User: The target is a bAvd-like domain-containing protein from Chloroflexota.

Target sequence: MRASSEYIIFPKTHDLVLWLMQTTQHFPRSQRFVMAKRVQDAALDFHDTLIAARKAPAAERERALLRADVALETLRLHLRLCQELHLLTGPQYSHVSALVVEVGKLLGAWRQGKGRRPEVQDHQVTAT

Starting nanobody, numbered sequentially along the chain: EVQLVESGGGLVQAGGSLRLSCVASGINIEGGFMAWYRQPPGNERDWVATIAPLSTVYADSVKGRFTVSRDNAKNTLYLQMNSLEPEDTATYYCWDNRLDIWGQGTLVTVSS

Here is the predicted structure of the unmutated complex.
């Protein structure tokens, strides 16, 4: 029952995390405790930061979203290393890159809500 | 004996529509990651669209014109292509992420 497009980031992040958990299982054994673990941790950390941002009070939401942004950048850089180390095939990297771009755009839009229309955010935040 | 079989390609005029099908056998596509790719004549395969358990993602060049979907009862992936342009001419392939397997492709030709 997601009624608003502003919550689309969570289904897309779910799909991103699931894909990464499944795909990194196929990394060579020598990389499962190095690159696979780094990617899995980064993906799960990012998901956790989005949950934290959703639950955060308005006064703390900017800091929470910054942590999410850092976590996403960390994931992006690790995925680039995976591609350069040939741990992902061309099709796999194309797919995951598109997901990361989509999630990044949604996160950026959520962060830019700091310049939101004054009445909309104030109504929702002050309904305490 | 896992197979992906594309069909529905053909010749269509610019501005037209076409729906491609990819029938899977030997695997259940429900809840998985599947994608459409296309290979223009003489070029490399380009990613077109992905369907995931909870969402879909599209290449910028097809966003708003193409829609990926699946029918779990028929174990079939679809690509609805609207507002086709000559640049959409290519062999279209479906791909399953879990097994990293491809179909044989179906040719779409868009005439001006």
């Amino acid at each position: 029952m997601r009624a608003s497009s502003e919550y689309i980031i969570f289904p897309k992040t779910h799909d991103l995390v699931l894909w990464l958990m499944q795909t990194t299982q196929h990394f060579p054994r020598s990389q499962r405790f190095v690159m696979a673990k780094r990617v899995q941790d980064a993906a799960l950390d990012f998901h956790d930061t989005l949950i934290a941002a959703r639950k955060a009070p308005a006064a703390e939401r900017e800091r929470a979203l910054l942590r999410a942004d850092v976590a996403l950048e960390t994931l992006r850089l690790h995925l680039r290393l995976c591609q350069e180390l040939h741990l992902l095939t061309g099709p796999q990297y194309s797919h995951v890159s598109a997901l990361v771009v989509e999630v990044g755009k949604l996160l950026g839009a959520w962060r830019q809500g700091k310049g939101r229309r004054p009445e909309v955010q104030d109504h929702q935040v002050t309904a305490t | 004996e896992v197979q992906l079989v594309e069909s529905g390609g053909g010749l269509v005029q610019a501005g037209g529509s076409l729906r491609l099908s990819c029938v899977a056998s030997g695997i259940n596509i429900e809840g998985g990651f599947m994608a459409w790719y296309r290979q223009p004549p003489g070029n490399e395969r380009d990613w077109v669209a992905t369907i995931a358990p909870l969402s879909t993602v599209y290449a910028d060049s097809v966003k708003g014109r193409f829609t990926v979907s699946r029918d779990n009862a028929k174990n079939t992936l679809y690509l609805q292509m609207n507002s086709l342009e000559p640049e959409d001419t290519a062999t279209y392939y479906c791909w399953d992420n879990r097994l990293d397997i491809w179909g044989q492709g179906t040719l779409v030709t868009v005439s001006s």

Expert: Every structure and binding outcome here comes from prediction, and none from measurement.

User: Suppose the binder takes F33L in CDR1 and P53R in CDR2. Phe33 rests against the target's Asp15, Leu18 and Trp19, while Pro53 grazes Asp15 and Leu18. What happens to binding?

Expert: It is predicted to weaken greatly, so the starting design remains the reference. No reliable bound arrangement emerges. Losing the aromatic ring or replacing a compact proline with a long, charged arginine could be responsible.

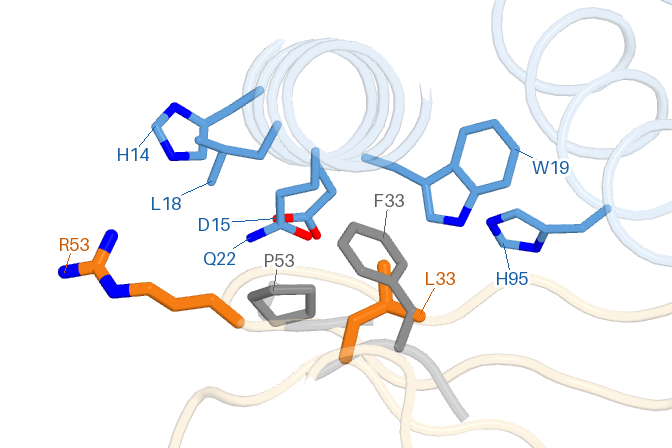
F33L and P53R near the target's Asp15, Leu18 and Trp19, with old side chains gray, new ones orange and target residues blue. Throughout, dashed lines are the polar contacts of just the one model drawn; the text goes by what most predictions agree on, which may be fewer bonds.

User: In CDR3, Asn97 hydrogen-bonds to the target's Trp19, and Arg98 brushes its His26. Would N97T with R98I be a step backward?

Expert: No, a predicted step forward, and both changes enter the reference. Thr97 keeps the Trp19 bond, meets the target's His95 and bonds through its backbone to Gln92. Ile98 lies against Trp19 and Gln22. These branched side chains plausibly cover the tryptophan's greasy ring better.

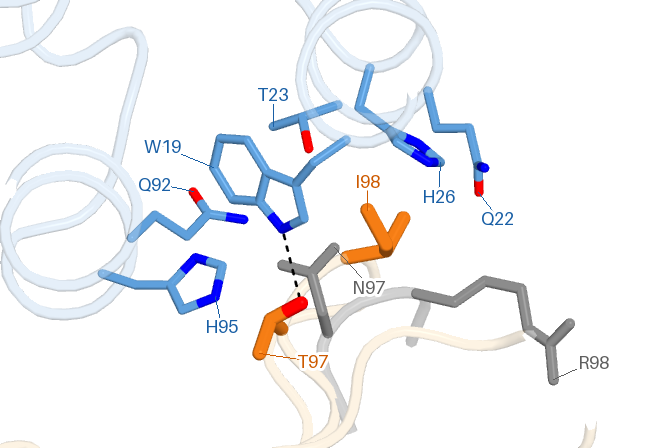
N97T and R98I beside the target's Trp19, Gln22, Gln92 and His95.

User: In CDR2, Ala52 touches the target's Asp15, and the Thr56 backbone bonds to its Lys12. Is the A52G, T56R variant a poorer binder?

Expert: No, it is predicted to bind better and becomes the reference. Arg56 keeps the backbone bond, Gly52 only skims Asp15, and the binder's Leu54 stops leaning on Asp15. The contacts don't explain the gain.

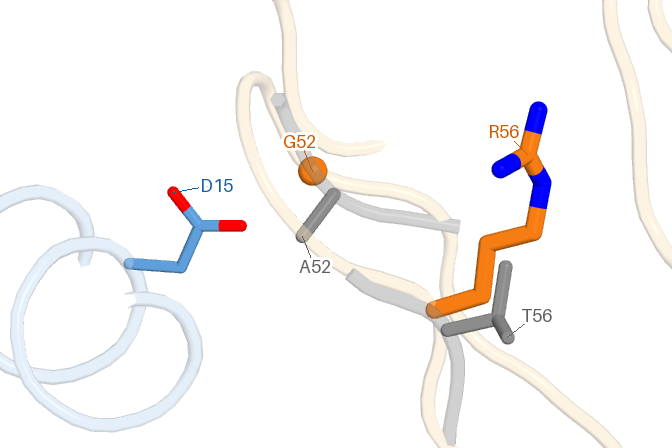
A52G and T56R with the target's Asp15.

User: Thr97 engages the target's Trp19, Gln92 and His95, while the binder's Asp100 grazes Thr89 and Gln92. Is T97N with D100N an upgrade or a downgrade?

Expert: A predicted downgrade. Asn97 bonds to the target's Thr23 instead, Asn100 has no lasting contact, and the binder's Ile98 leaves Trp19. Poorer coverage of that ring is a likely cause.

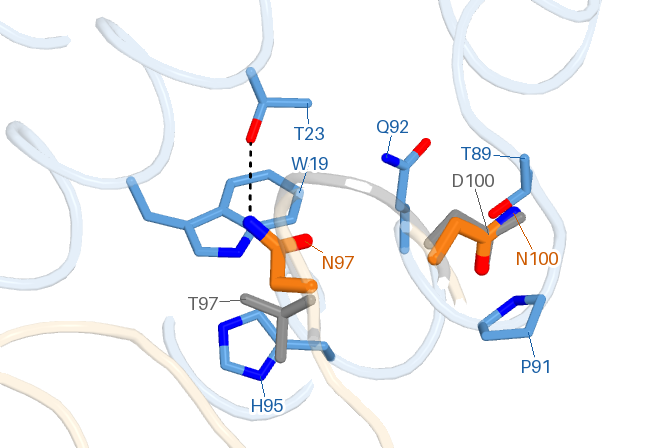
T97N and D100N near the target's Trp19, Thr23 and Gln92.

User: Phe33 sits on the target's Asp15, Leu18 and Trp19, and Ile98 now meets its Trp19 and Thr23. Do F33Y and I98P make the binder stick better?

Expert: No, predicted binding is far worse, with no trustworthy placement. Tyrosine's hydroxyl may not fit, or proline may distort CDR3.

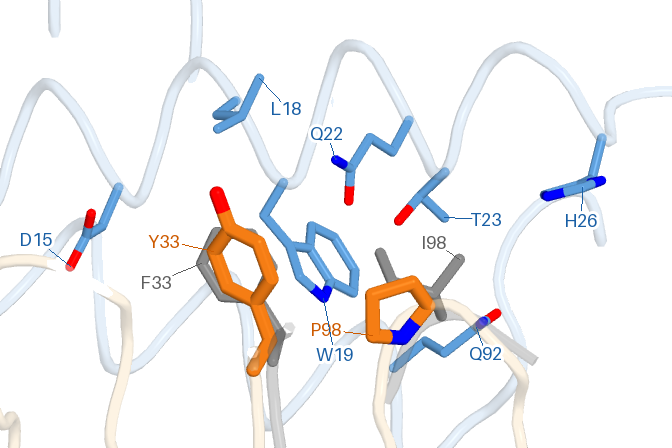
F33Y and I98P near the target's Leu18, Trp19 and Thr23.

User: Tell me plainly whether F33V with L99Y helps or harms. Phe33 covers that same patch, and Leu99 in CDR3 just reaches the target's His26.

Expert: It harms predicted binding severely. Val33 retains only Trp19, and Tyr99 still hardly meets His26. Valine is probably too short to span the patch.

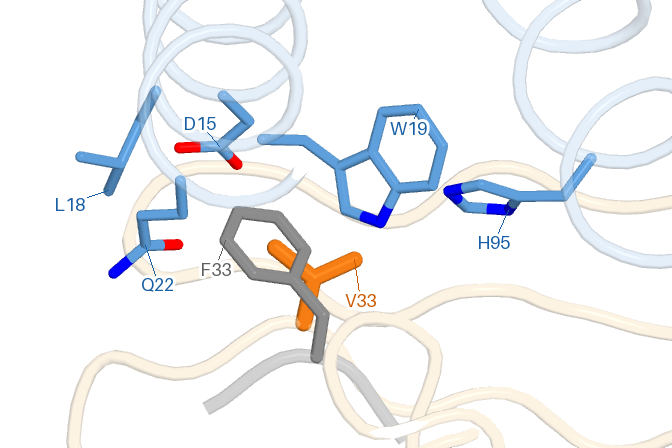
F33V beside the target's Asp15, Leu18 and Trp19.

User: Suppose L99Y comes with V57P instead. The binder's Leu99 skims His26, and its Val57 in CDR2 contacts the target's Leu99 and Glu102. What happens?

Expert: Binding probably weakens. Tyr99 settles against His26, but Pro57 loses Glu102 and the binder's Arg56 loses its backbone bond to Lys12. Proline may bend this stretch unfavorably, though Tyr99 could share the blame.

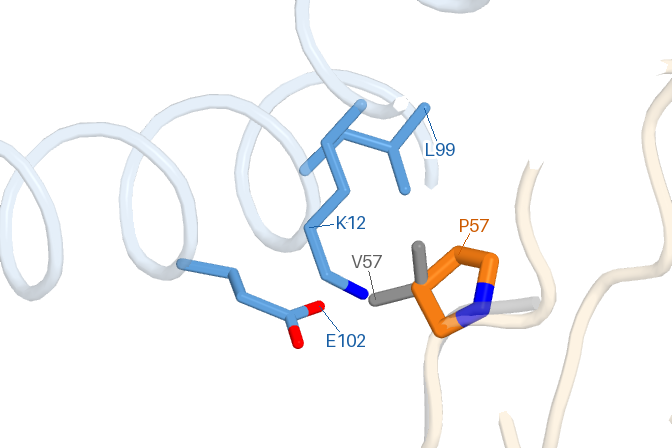
V57P beside the target's Lys12, Leu99 and Glu102.

User: Would S55A with V57I set the binder back? Ser55 touches the target's Lys12 and bonds to Asp15 through both side chain and backbone, while Val57 meets Leu99 and Glu102.

Expert: No, the prediction is more like standing still, and the reference holds. Ala55 gives up the side-chain bond but reaches the target's Pro11. Ile57 adds contact with Lys12, while the binder's Arg56 loses its bond there. Extra packing may offset the lost hydrogen bonds.

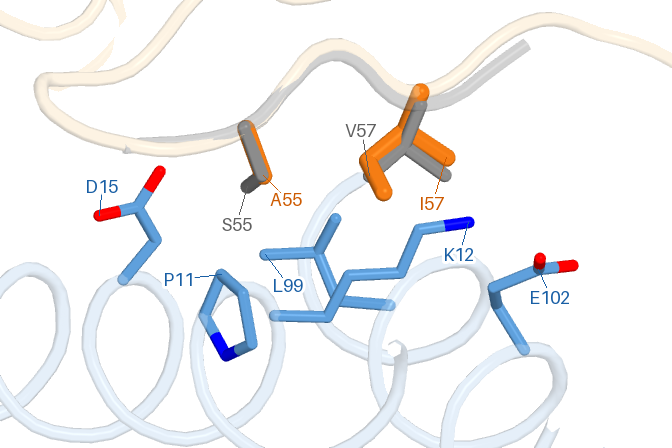
S55A and V57I near the target's Pro11, Lys12, Asp15 and Leu99.

User: The binder's Leu99 and Asp100 only brush the target, at His26 and at Thr89 and Gln92 respectively. Is the L99G, D100E variant a poorer binder?

Expert: No, it is predicted to be equivalent, and neither change is kept. The longer Glu100 hydrogen-bonds to Thr89 and Gln92, but Gly99 makes no stable contact, and the binder's Trp47 and Thr97 slip off the target's His95. Gains and losses seem to cancel.

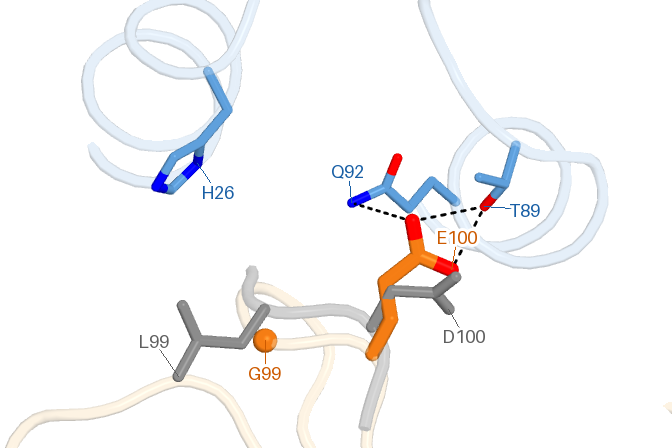
L99G and D100E near the target's His26, Thr89 and Gln92.

User: Gly52 skims the target's Asp15, and Ile98 lies on its Trp19 and Thr23. Is reverting both, with G52A and I98R, an upgrade or a downgrade?

Expert: A downgrade, as modelled. Ala52 and the binder's Leu54 regain Asp15, while Arg98 bonds to Gln22 without covering Trp19. That polar bond may be a poor trade for hydrophobic contact.

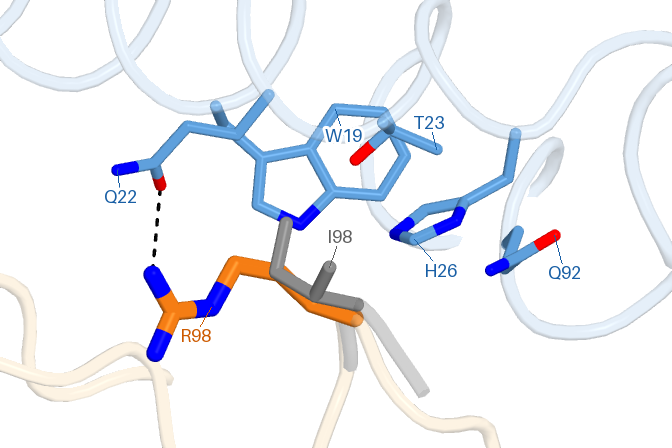
I98R near the target's Trp19, Gln22 and Thr23.

User: Phe33 and Thr97 both contact the target's Trp19, with Thr97 also reaching Gln92 and His95. Do F33Y and T97R improve binding?

Expert: No, predicted binding falls sharply, and the binder finds no dependable position. Both replacements are larger and may crowd Trp19.

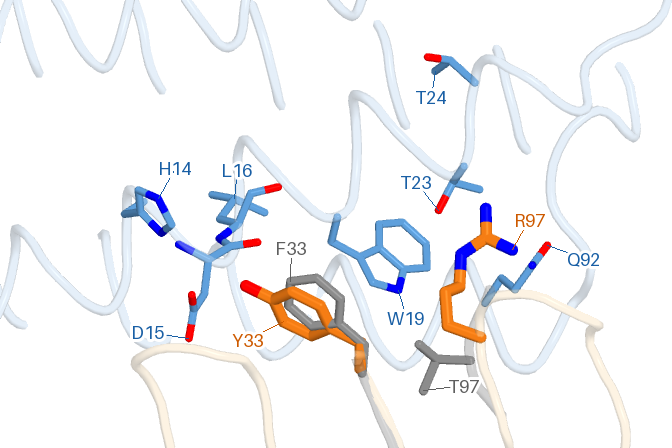
T97R and F33Y, laid onto the earlier design's pose, near the target's Asp15, Trp19 and Gln92.

User: Does F33L with W95L help or harm? Phe33 spans the target's Asp15, Leu18 and Trp19, and the binder's Trp95 in CDR3 meets Pro91, Gln92 and His95.

Expert: It harms, by prediction. Leu33 keeps the same partners, but Leu95 has no consistent contact, and the framework's Tyr37 and Trp47 lose packing against the target's Pro91 and His95. Leucine probably cannot fill the space of the broad tryptophan ring.

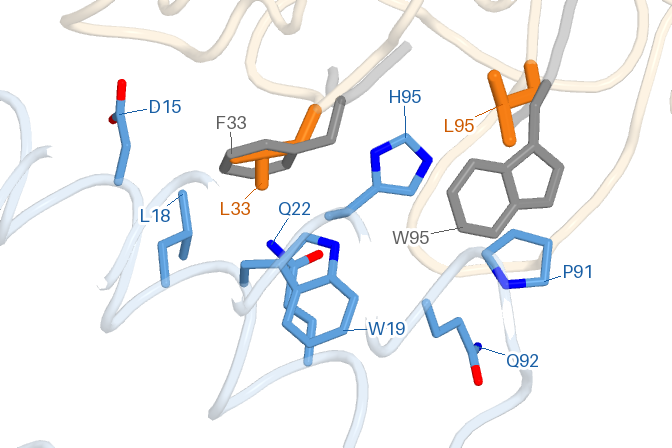
F33L and W95L near the target's Leu18, Trp19, Pro91 and His95.

User: Suppose we introduce F33W, at that Asp15, Leu18 and Trp19 patch, and D100W, where aspartate grazes the target's Thr89 and Gln92. What follows?

Expert: Binding is expected to weaken drastically, and no convincing complex forms. Either bulky ring could obstruct the fit.

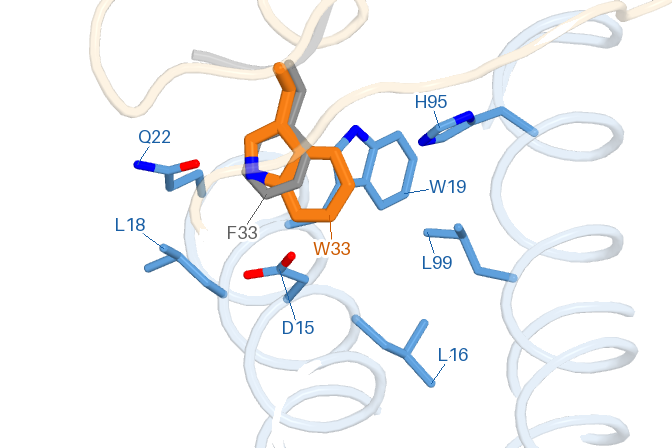
F33W beside the target's Asp15, Leu18 and Trp19.

User: In CDR2, Leu54 touches the target's Pro11 and His14, with a backbone bond to Asp15. Val57 meets the target's Leu99 and Glu102. Would L54R with V57F be a step backward?

Expert: No, a predicted step forward, giving a new reference. Arg54 keeps leucine's contacts and adds a hydrogen bond to His14, while Phe57 extends to Lys12. Arginine offers a greasy stem with a polar tip, and the ring can lie along lysine's carbon chain, so either may contribute.

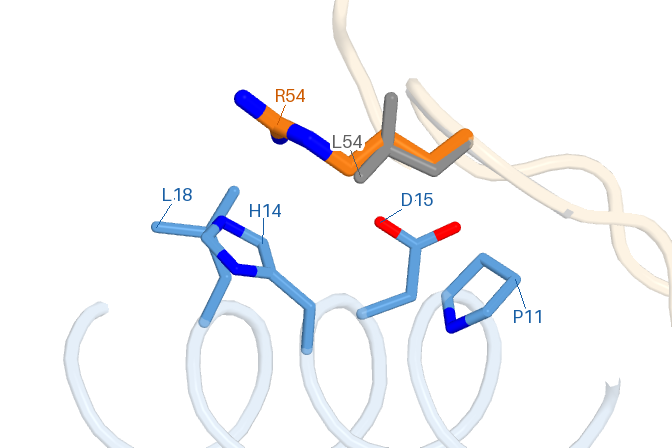
L54R beside the target's Pro11, His14 and Asp15.

User: Phe57 bridges the target's Lys12, Leu99 and Glu102, and Ile98 contacts its Trp19 and Thr23. Is the F57V, I98R variant a poorer binder?

Expert: Yes, far poorer in the prediction. Val57 loses Lys12, and Arg98 only brushes Trp19, Gln22 and Gln92. Thinner hydrophobic packing at both sites is the likely reason.

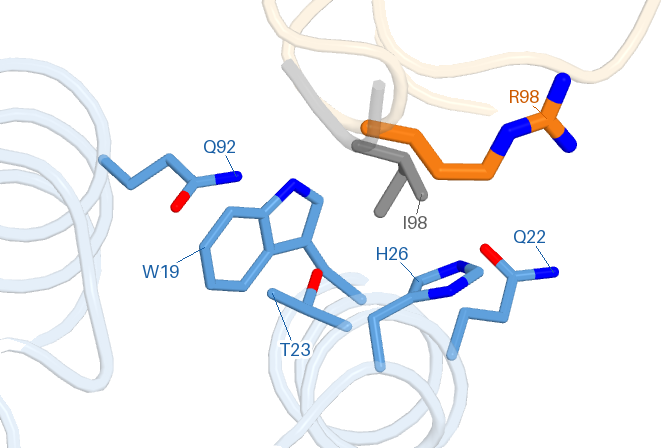
I98R near the target's Trp19, Gln22 and Gln92.

User: With Phe33 on the target's Asp15, Leu18 and Trp19, and Phe57 on its Lys12, Leu99 and Glu102, is F33W with F57W an upgrade or a downgrade?

Expert: A computed downgrade. Trp33 trades Leu18 for the target's Leu99, and Trp57 additionally reaches Val103. Larger rings touch new residues but perhaps fit less snugly.

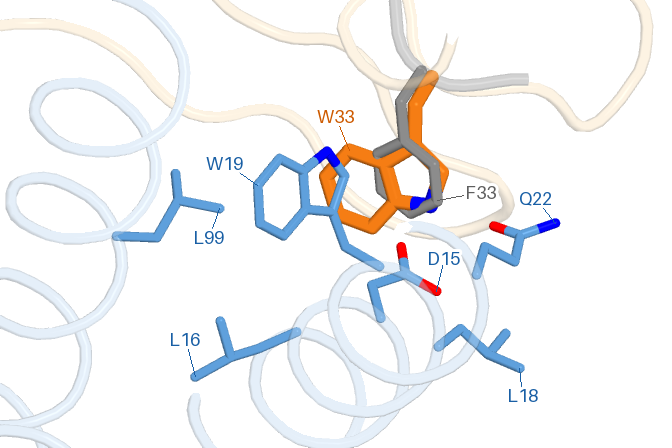
F33W near the target's Asp15, Leu18, Trp19 and Leu99.

User: Phe33 and Gly52 both border the target's Asp15, the glycine only lightly. Do F33L and G52N make the binder stick better?

Expert: No, predicted binding is much worse. Leu33 loses Asp15, while Asn52 presses against it and the binder's Arg54 forms a salt bridge to it. Yet the binder's Tyr37 and Thr50 lose their hydrogen bonds to Pro91 and His95, suggesting that the nanobody shifts.

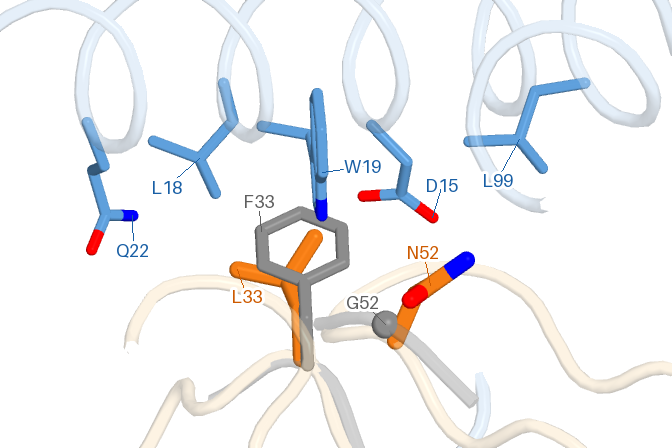
F33L and G52N near the target's Asp15, Leu18 and Trp19.

User: Which design is best overall, and what does this target want?

Expert: The best carries A52G, L54R, T56R, V57F, N97T and R98I. It is predicted to bind far better than the start, with a confidently modelled interface.

Final sequence: EVQLVESGGGLVQAGGSLRLSCVASGINIEGGFMAWYRQPPGNERDWVATIGPRSRFYADSVKGRFTVSRDNAKNTLYLQMNSLEPEDTATYYCWDTILDIWGQGTLVTVSS

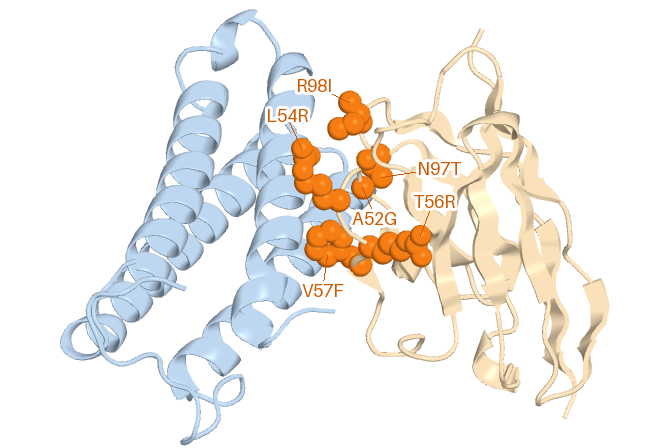
The final complex, with the target pale blue, the binder pale orange and side chains that differ from the start as orange spheres.

The predictions favor close coverage of the target's helical face, especially Trp19. On the binder, that means Phe33, a small hydrogen-bonding Thr97 and a hydrophobic Ile98. Every variant replacing Phe33 fares worse, although each carries a second change. The binder's Trp95, Tyr37 and Trp102 enclose the target's Pro91, and Thr50 bonds to its His95.

In CDR2, the predictions favor glycine at 52, arginine at 54 reaching the target's His14, backbone bonds from 54 through 56 to Asp15 and Lys12, and phenylalanine at 57 spanning Lys12, Leu99 and Glu102. Binder positions 55, 99 and 100 appear more forgiving. As far as paired changes can show, it is best to avoid resizing Phe33, shrinking Trp95, placing proline at 57 or 98, or putting arginine at 97 or 98.